# Nanobody mutations against an acyl carrier protein

The target is an acyl carrier protein from the PVC group.

Target sequence: MATSEEVFEKVQETLVDALGVDDDEVTREATLIGDLGAESIDFLDIIFRLEKNFDIKIPRGELFPENLAAADSGFVEDGVVTDKGIAELRARMPHADVDSFADDPKVENIQELFTVDMICKFLESKVNG

Starting nanobody, numbered sequentially: QVQLQESGGGLVQAGGSLRLSCAASGSTGVIATMGWYRQAPGKQRELVAHSDMFGNTKYADSVKGRFTISRDNAKNTVYLQMNSLKPEDTAVYYCNAESYSPERGKQDYWGQGTQVTVSS

Every structure and outcome here is computed; nothing comes from a binding experiment.

## Around the target's Ile41

Problem: Binder Ala32 rests on target Ser40 and Ile41, and binder Glu98 grazes Ile41. How does A32V/E98V fare?

Solution: The calculation disfavors it, so the starting design remains the incumbent, the best so far. Val32 finds no new partners, Val98 has no steady contact, and CDR2 loses backbone hydrogen bonds to target residues 67–69, suggesting a shifted fit.

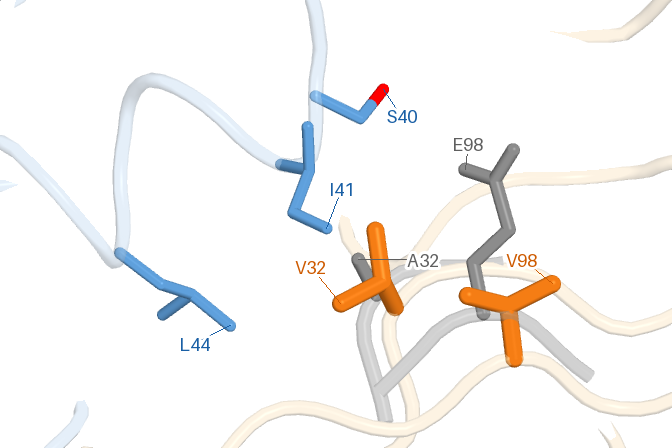
A32V/E98V near target Ser40, Ile41 and Leu44, with old side chains gray, new ones orange and target residues blue. Each close-up shows one of several predicted models, with close polar atoms joined by dashes; the text counts only contacts that most of the models share.

Problem: Binder Asp52 hydrogen-bonds to target Ser40. Tyr100 lies on target Leu44, Asp45 and Phe48, hydrogen-bonding to Asp45. What does D52N/E98L/Y100H do?

Solution: This mutant is disfavored. Leu98 and His100 both meet target Ile41, but Asn52 loses the Ser40 bond and binder Arg71 nears target Arg60. The lost bond and like charges may outweigh the added packing.

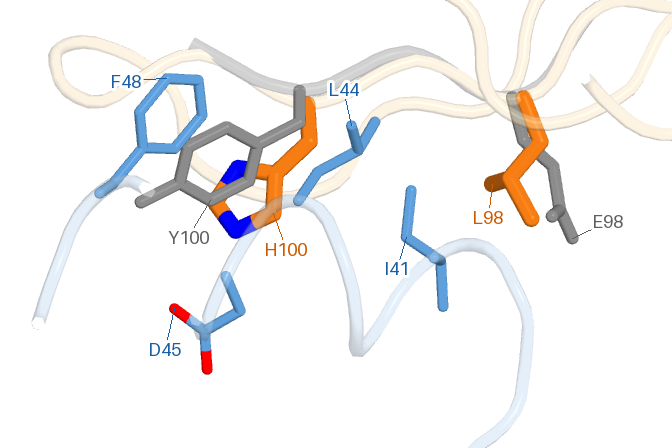
Y100H and E98L with target Ile41, Leu44, Asp45 and Phe48.

Problem: Binder Ser99 brushes target Ile41, and Pro102 sits against target Phe48. What about D52F/S99A/P102N?

Solution: It is strongly disfavored, with no reliable placement on the target. Phenylalanine cannot make Asp52's hydrogen bond, which is one possible cause.

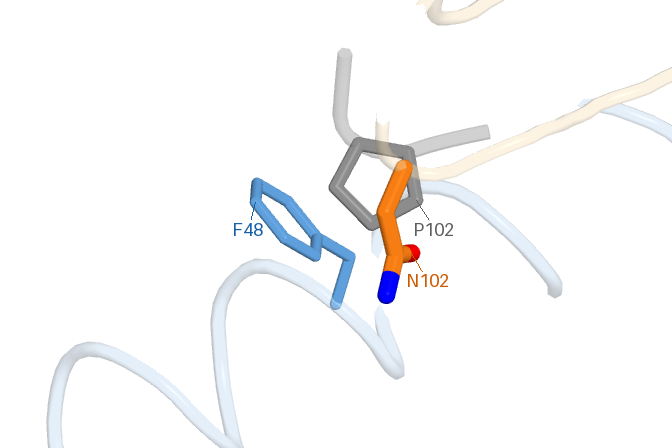
P102N beside target Phe48.

## The target's Phe48 helix and its neighbors

Problem: Binder Gly55 skims target Asn67, Ala69 and Ala70. How does G55W/Y100R, which also removes the ring on target Phe48, compare?

Solution: The calculation strongly disfavors it and settles on no binding mode. Tryptophan may crowd the target loop, and arginine may suit the largely nonpolar helix patch poorly.

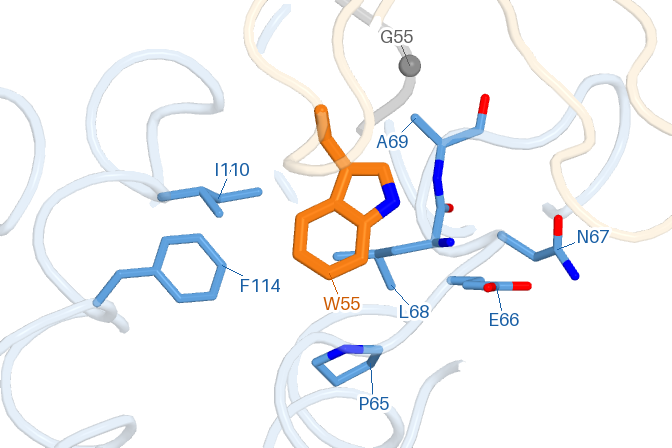
G55W by target residues 65–69, Ile110 and Phe114.

Problem: Binder Glu98 and Pro102 lie by target Ile41 and Phe48, respectively. What follows from E98R/P102R?

Solution: The pair is favored and becomes the incumbent. Arg98 packs against Ile41 and forms a salt bridge with target Glu39. Arg102 keeps Phe48 and pairs with target Glu51, despite nearby target Lys57. Complementing this acidic surface probably helps, though neither mutation is tested alone.

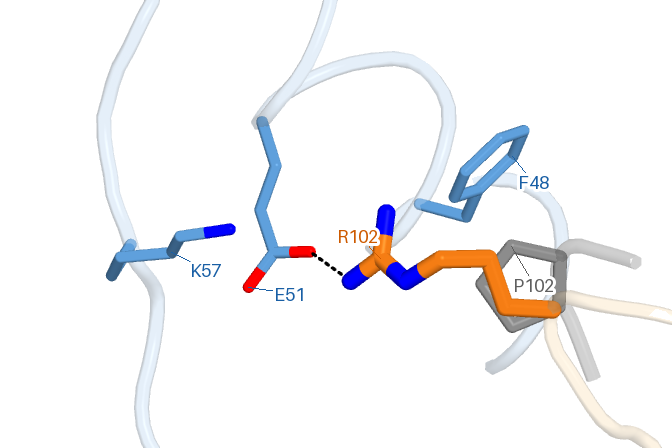
P102R with target Phe48, Glu51 and Lys57.

Problem: Binder Lys106 touches target Ile41 and Asp45 and pairs with Asp42, while Ala32 adjoins target Ser40. How does A32L/K106R do?

Solution: Strongly disfavored, it yields no dependable complex. The charge is preserved, so bulk or shape is the likelier problem.

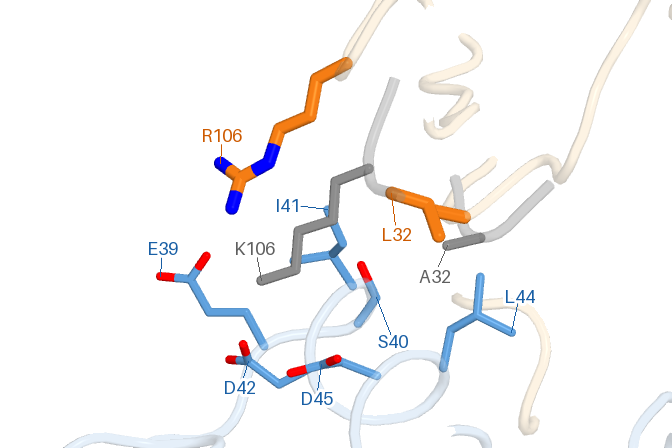
A32L/K106R near target Glu39, Ser40, Ile41, Asp42, Leu44 and Asp45.

Problem: Binder Met53 leans on target Leu44, next to Asp52's bond with target Ser40. What is the effect of D52N/M53Y?

Solution: The calculation disfavors the change. Tyr53 adds contacts with target Phe64 and Glu66 and a backbone bond to Ser40, while Asn52 switches to target Gln111. Losing the Asp52 bond may cost more than these additions return.

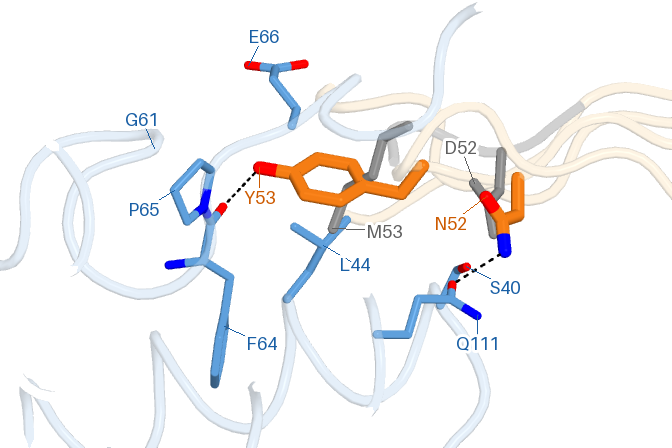
D52N/M53Y with target Ser40, Leu44, Phe64, Glu66 and Gln111.

Problem: Binder Ser99 is at the edge of target Ile41, and Tyr100 covers target Leu44 and Phe48. How does S99F/Y100R fare?

Solution: It is heavily disfavored, and its placement is uncertain. Both mutants with Arg100 behave this way, which casts suspicion on that residue without isolating it.

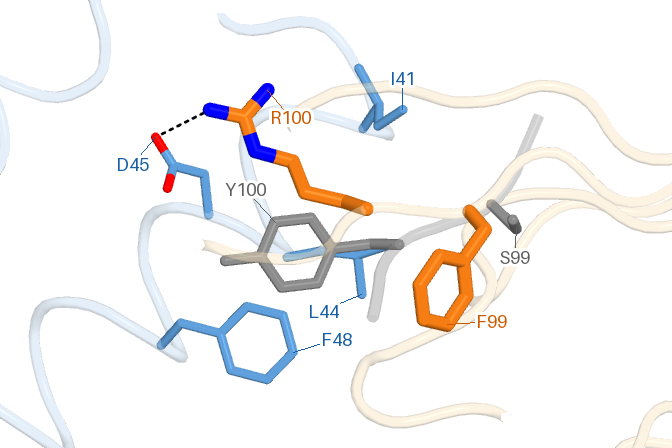
S99F/Y100R by target Ile41, Leu44, Asp45 and Phe48.

Problem: Binder Thr33 and Ser99 only brush target Ser40 and Ile41, respectively. What does T33V/S99A do?

Solution: The calculation favors it, and both mutations join the incumbent. The contacts stay marginal and do not explain the gain.

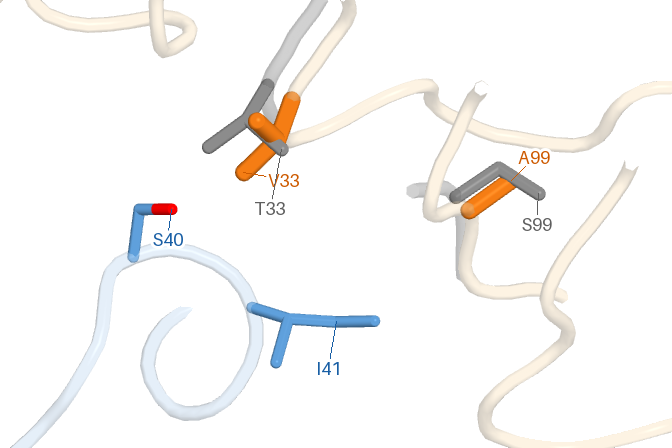
T33V/S99A near target Ser40 and Ile41.

Problem: Binder Asn56 now grazes target Gln111, Tyr100 bonds to target Asp45, and Asp108 has no steady partner. What about N56F/Y100F/D108N?

Solution: This mutant is favored and takes over as incumbent. Phe56 reaches target Ala69, Val107 and Ile110, and CDR2 gains backbone bonds to target residues 67–69. Phe100 keeps its packing without the hydroxyl's bond, and Asn108 stays unengaged. Burying nonpolar surface plausibly helps, though the credit cannot be divided.

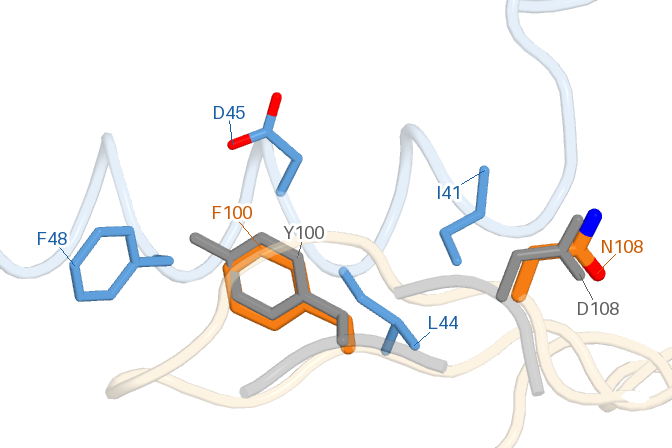
Y100F and D108N, with target Ile41, Leu44, Asp45 and Phe48.

Problem: Binder Asp52 holds target Ser40, and Phe100 spans target Leu44, Asp45 and Phe48. How does D52R/F100S compare?

Solution: The calculation strongly disfavors it, finding no trustworthy arrangement. Reversing one charge and removing a ring probably disrupts two anchors at once.

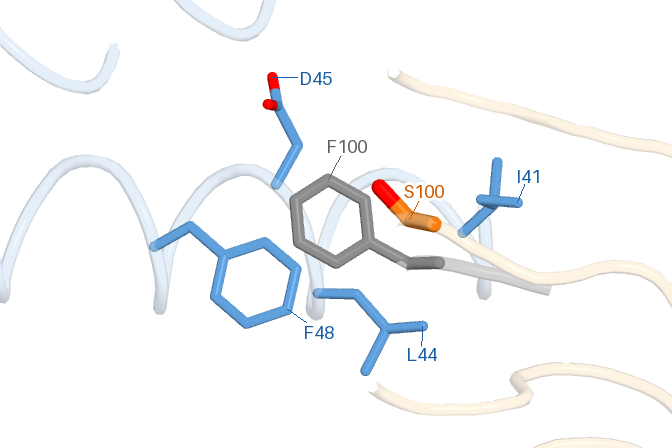
F100S facing target Ile41, Leu44, Asp45 and Phe48.

## CDR2 and its flanking loops

Problem: Binder Gly55 borders the target's Asn67 loop, and Phe56 covers target Ala69, Val107 and Ile110. What results from G55N/F56V?

Solution: It is strongly disfavored. Val56 meets only target Gln111, Asn55 adds little, and binder Phe54 loses its backbone bond to target Leu68. Valine seems too short for the nonpolar patch.

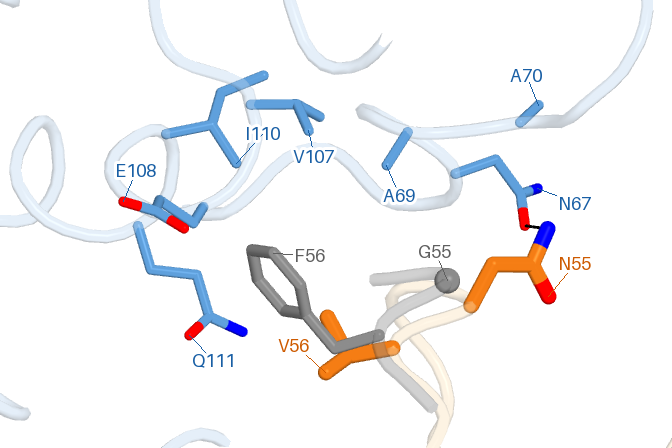
G55N/F56V with target Asn67, Ala69, Val107, Ile110 and Gln111.

Problem: Besides Asp52's bond to target Ser40, binder Met53 contacts target Leu44, Glu66 and Asn67. How does D52L/M53K do?

Solution: The calculation weighs heavily against it and gives no credible complex. Leucine cannot keep the bond, and lysine may bring an unwelcome charge against Leu44.

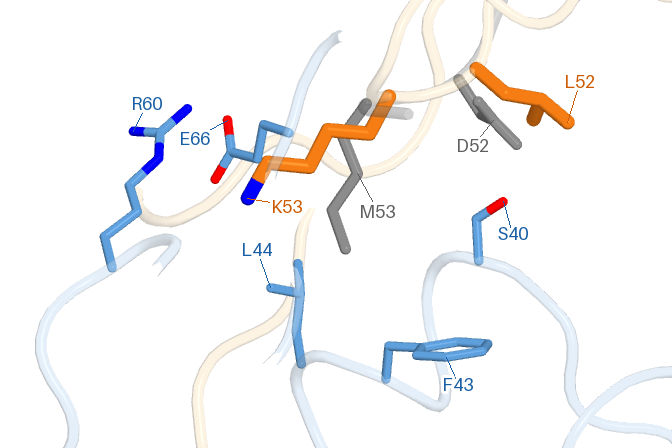
D52L/M53K, laid onto the earlier design's pose, near target Ser40, Phe43, Leu44, Arg60 and Glu66.

Problem: Binder Ala32 touches target Ser40 and Ile41, with Phe100 on the same helix. What does A32L/F100M do?

Solution: This pair is strongly disfavored. Met100 keeps the same partners, but Leu32 trades Ser40 for target Leu44. Binder Met53 loses Leu44, Lys106 loses target Asp45, and Arg98's salt bridge breaks. Leucine may be displacing its neighbors.

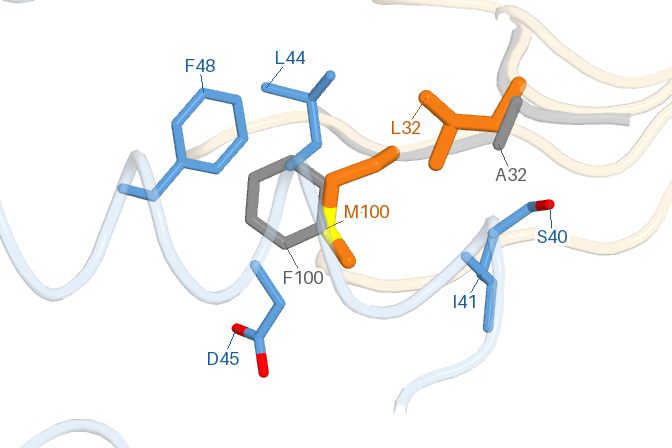
A32L/F100M with target Ser40, Ile41, Leu44, Asp45 and Phe48.

Problem: Binder Gly55 and Phe56 both adjoin target Ala69. How does G55T/F56V fare?

Solution: The calculation strongly disfavors it. Thr55 packs against target Asn67 and Ala69 and bonds to the latter's backbone, but Phe54 loses its backbone bonds, and Val56 again reaches only target Gln111. The missing ring, the missing glycine or both may be responsible.

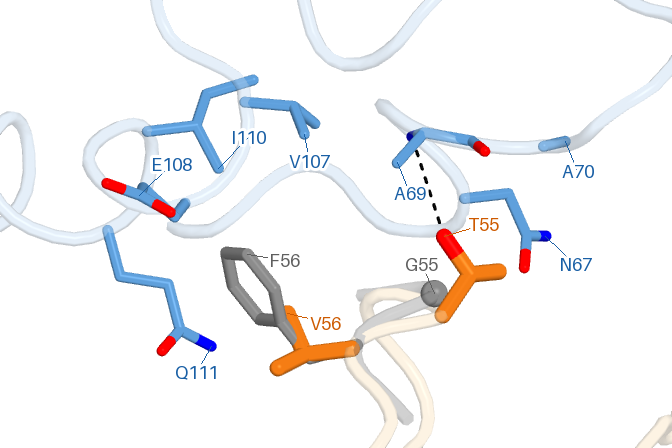
G55T/F56V with target Asn67, Ala69, Val107, Ile110 and Gln111.

Problem: Binder Phe54 nestles among target Phe43, Phe64, Pro65 and Phe114, while Phe56 reaches target Val107. What about F54W/F56I?

Solution: It is disfavored by a wide margin. Trp54 gains target Ser40 and a bond to Pro65's backbone but loses Phe64. Ile56, like valine, meets only target Gln111, so leaving the Val107 patch again looks costly.

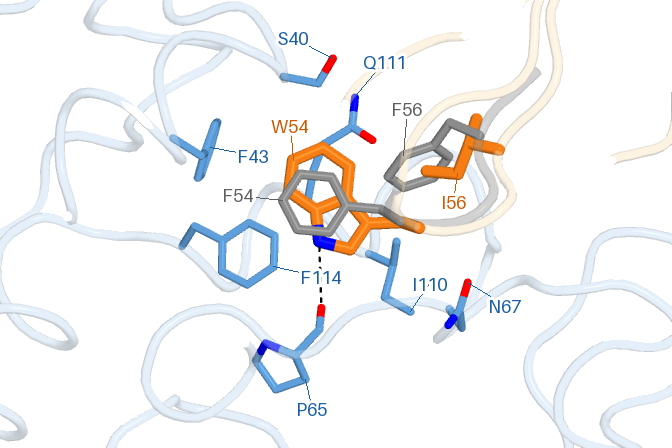
F54W/F56I near target Ser40, Phe43, Pro65, Ile110, Gln111 and Phe114.

Problem: Binder Val33 grazes target Ser40, Phe54 occupies the aromatic pocket, and Lys106 pairs with target Asp42. What follows from V33L/F54H/K106V?

Solution: The calculation strongly disfavors it and cannot place it reliably. A more polar ring and the loss of a salt bridge partner could each contribute.

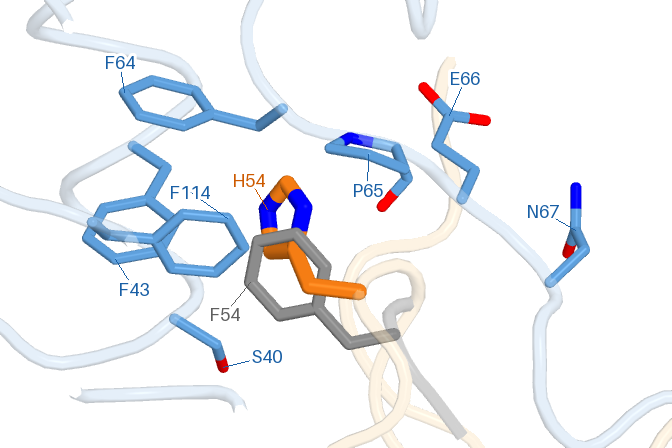
F54H among target Phe43, Phe64, Pro65 and Phe114.

Problem: Binder Val30 touches target Leu44 and Arg60, Phe100 lies on target Phe48, and Arg102 pairs with target Glu51. How does V30E/F100M/R102F compare?

Solution: The mutant is disfavored. Glu30 hardly reaches its partners, Met100 adds target Ile41, and Phe102 meets target Phe48 and Lys52. New CDR1 backbone bonds to Arg60 apparently cannot offset the lost salt bridge and Val30 packing.

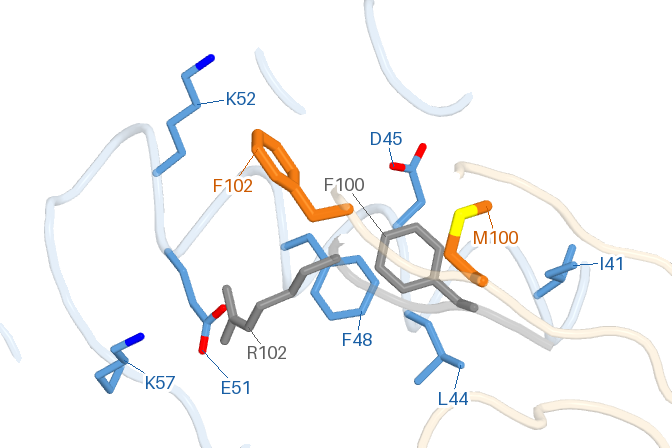
F100M and R102F with target Leu44, Phe48, Glu51 and Lys52.

## The whole interface

The best design carries T33V/N56F/E98R/S99A/Y100F/P102R/D108N. The calculation strongly favors it over the start, and its interface is predicted with confidence.

Final sequence: QVQLQESGGGLVQAGGSLRLSCAASGSTGVIAVMGWYRQAPGKQRELVAHSDMFGFTKYADSVKGRFTISRDNAKNTVYLQMNSLKPEDTAVYYCNARAFSRERGKQNYWGQGTQVTVSS

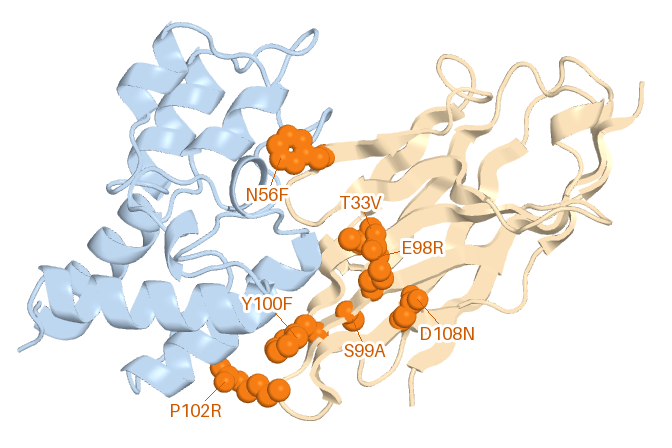
The final complex, with the target pale blue, the binder pale orange and changed side chains as orange spheres.

The predictions favor three binder phenylalanines: Phe54 in the target's Phe43, Phe64 and Phe114 pocket, Phe56 on Ala69, Val107 and Ile110, and Phe100 on Leu44 and Phe48. Around them, positive binder residues Arg98, Arg102 and Lys106 pair with target Glu39, Glu51 and Asp42. Binder Asp52 bonds to target Ser40, Val30 and Met53 cover Leu44, and the CDR2 backbone bonds to target residues 67–69.

Since mutations always come in groups, the warnings are tentative. The predictions favor keeping binder positions 32, 55 and 99 small, and avoiding any replacement of Asp52, branched aliphatic residues at 56, and arginine, serine or methionine at 100.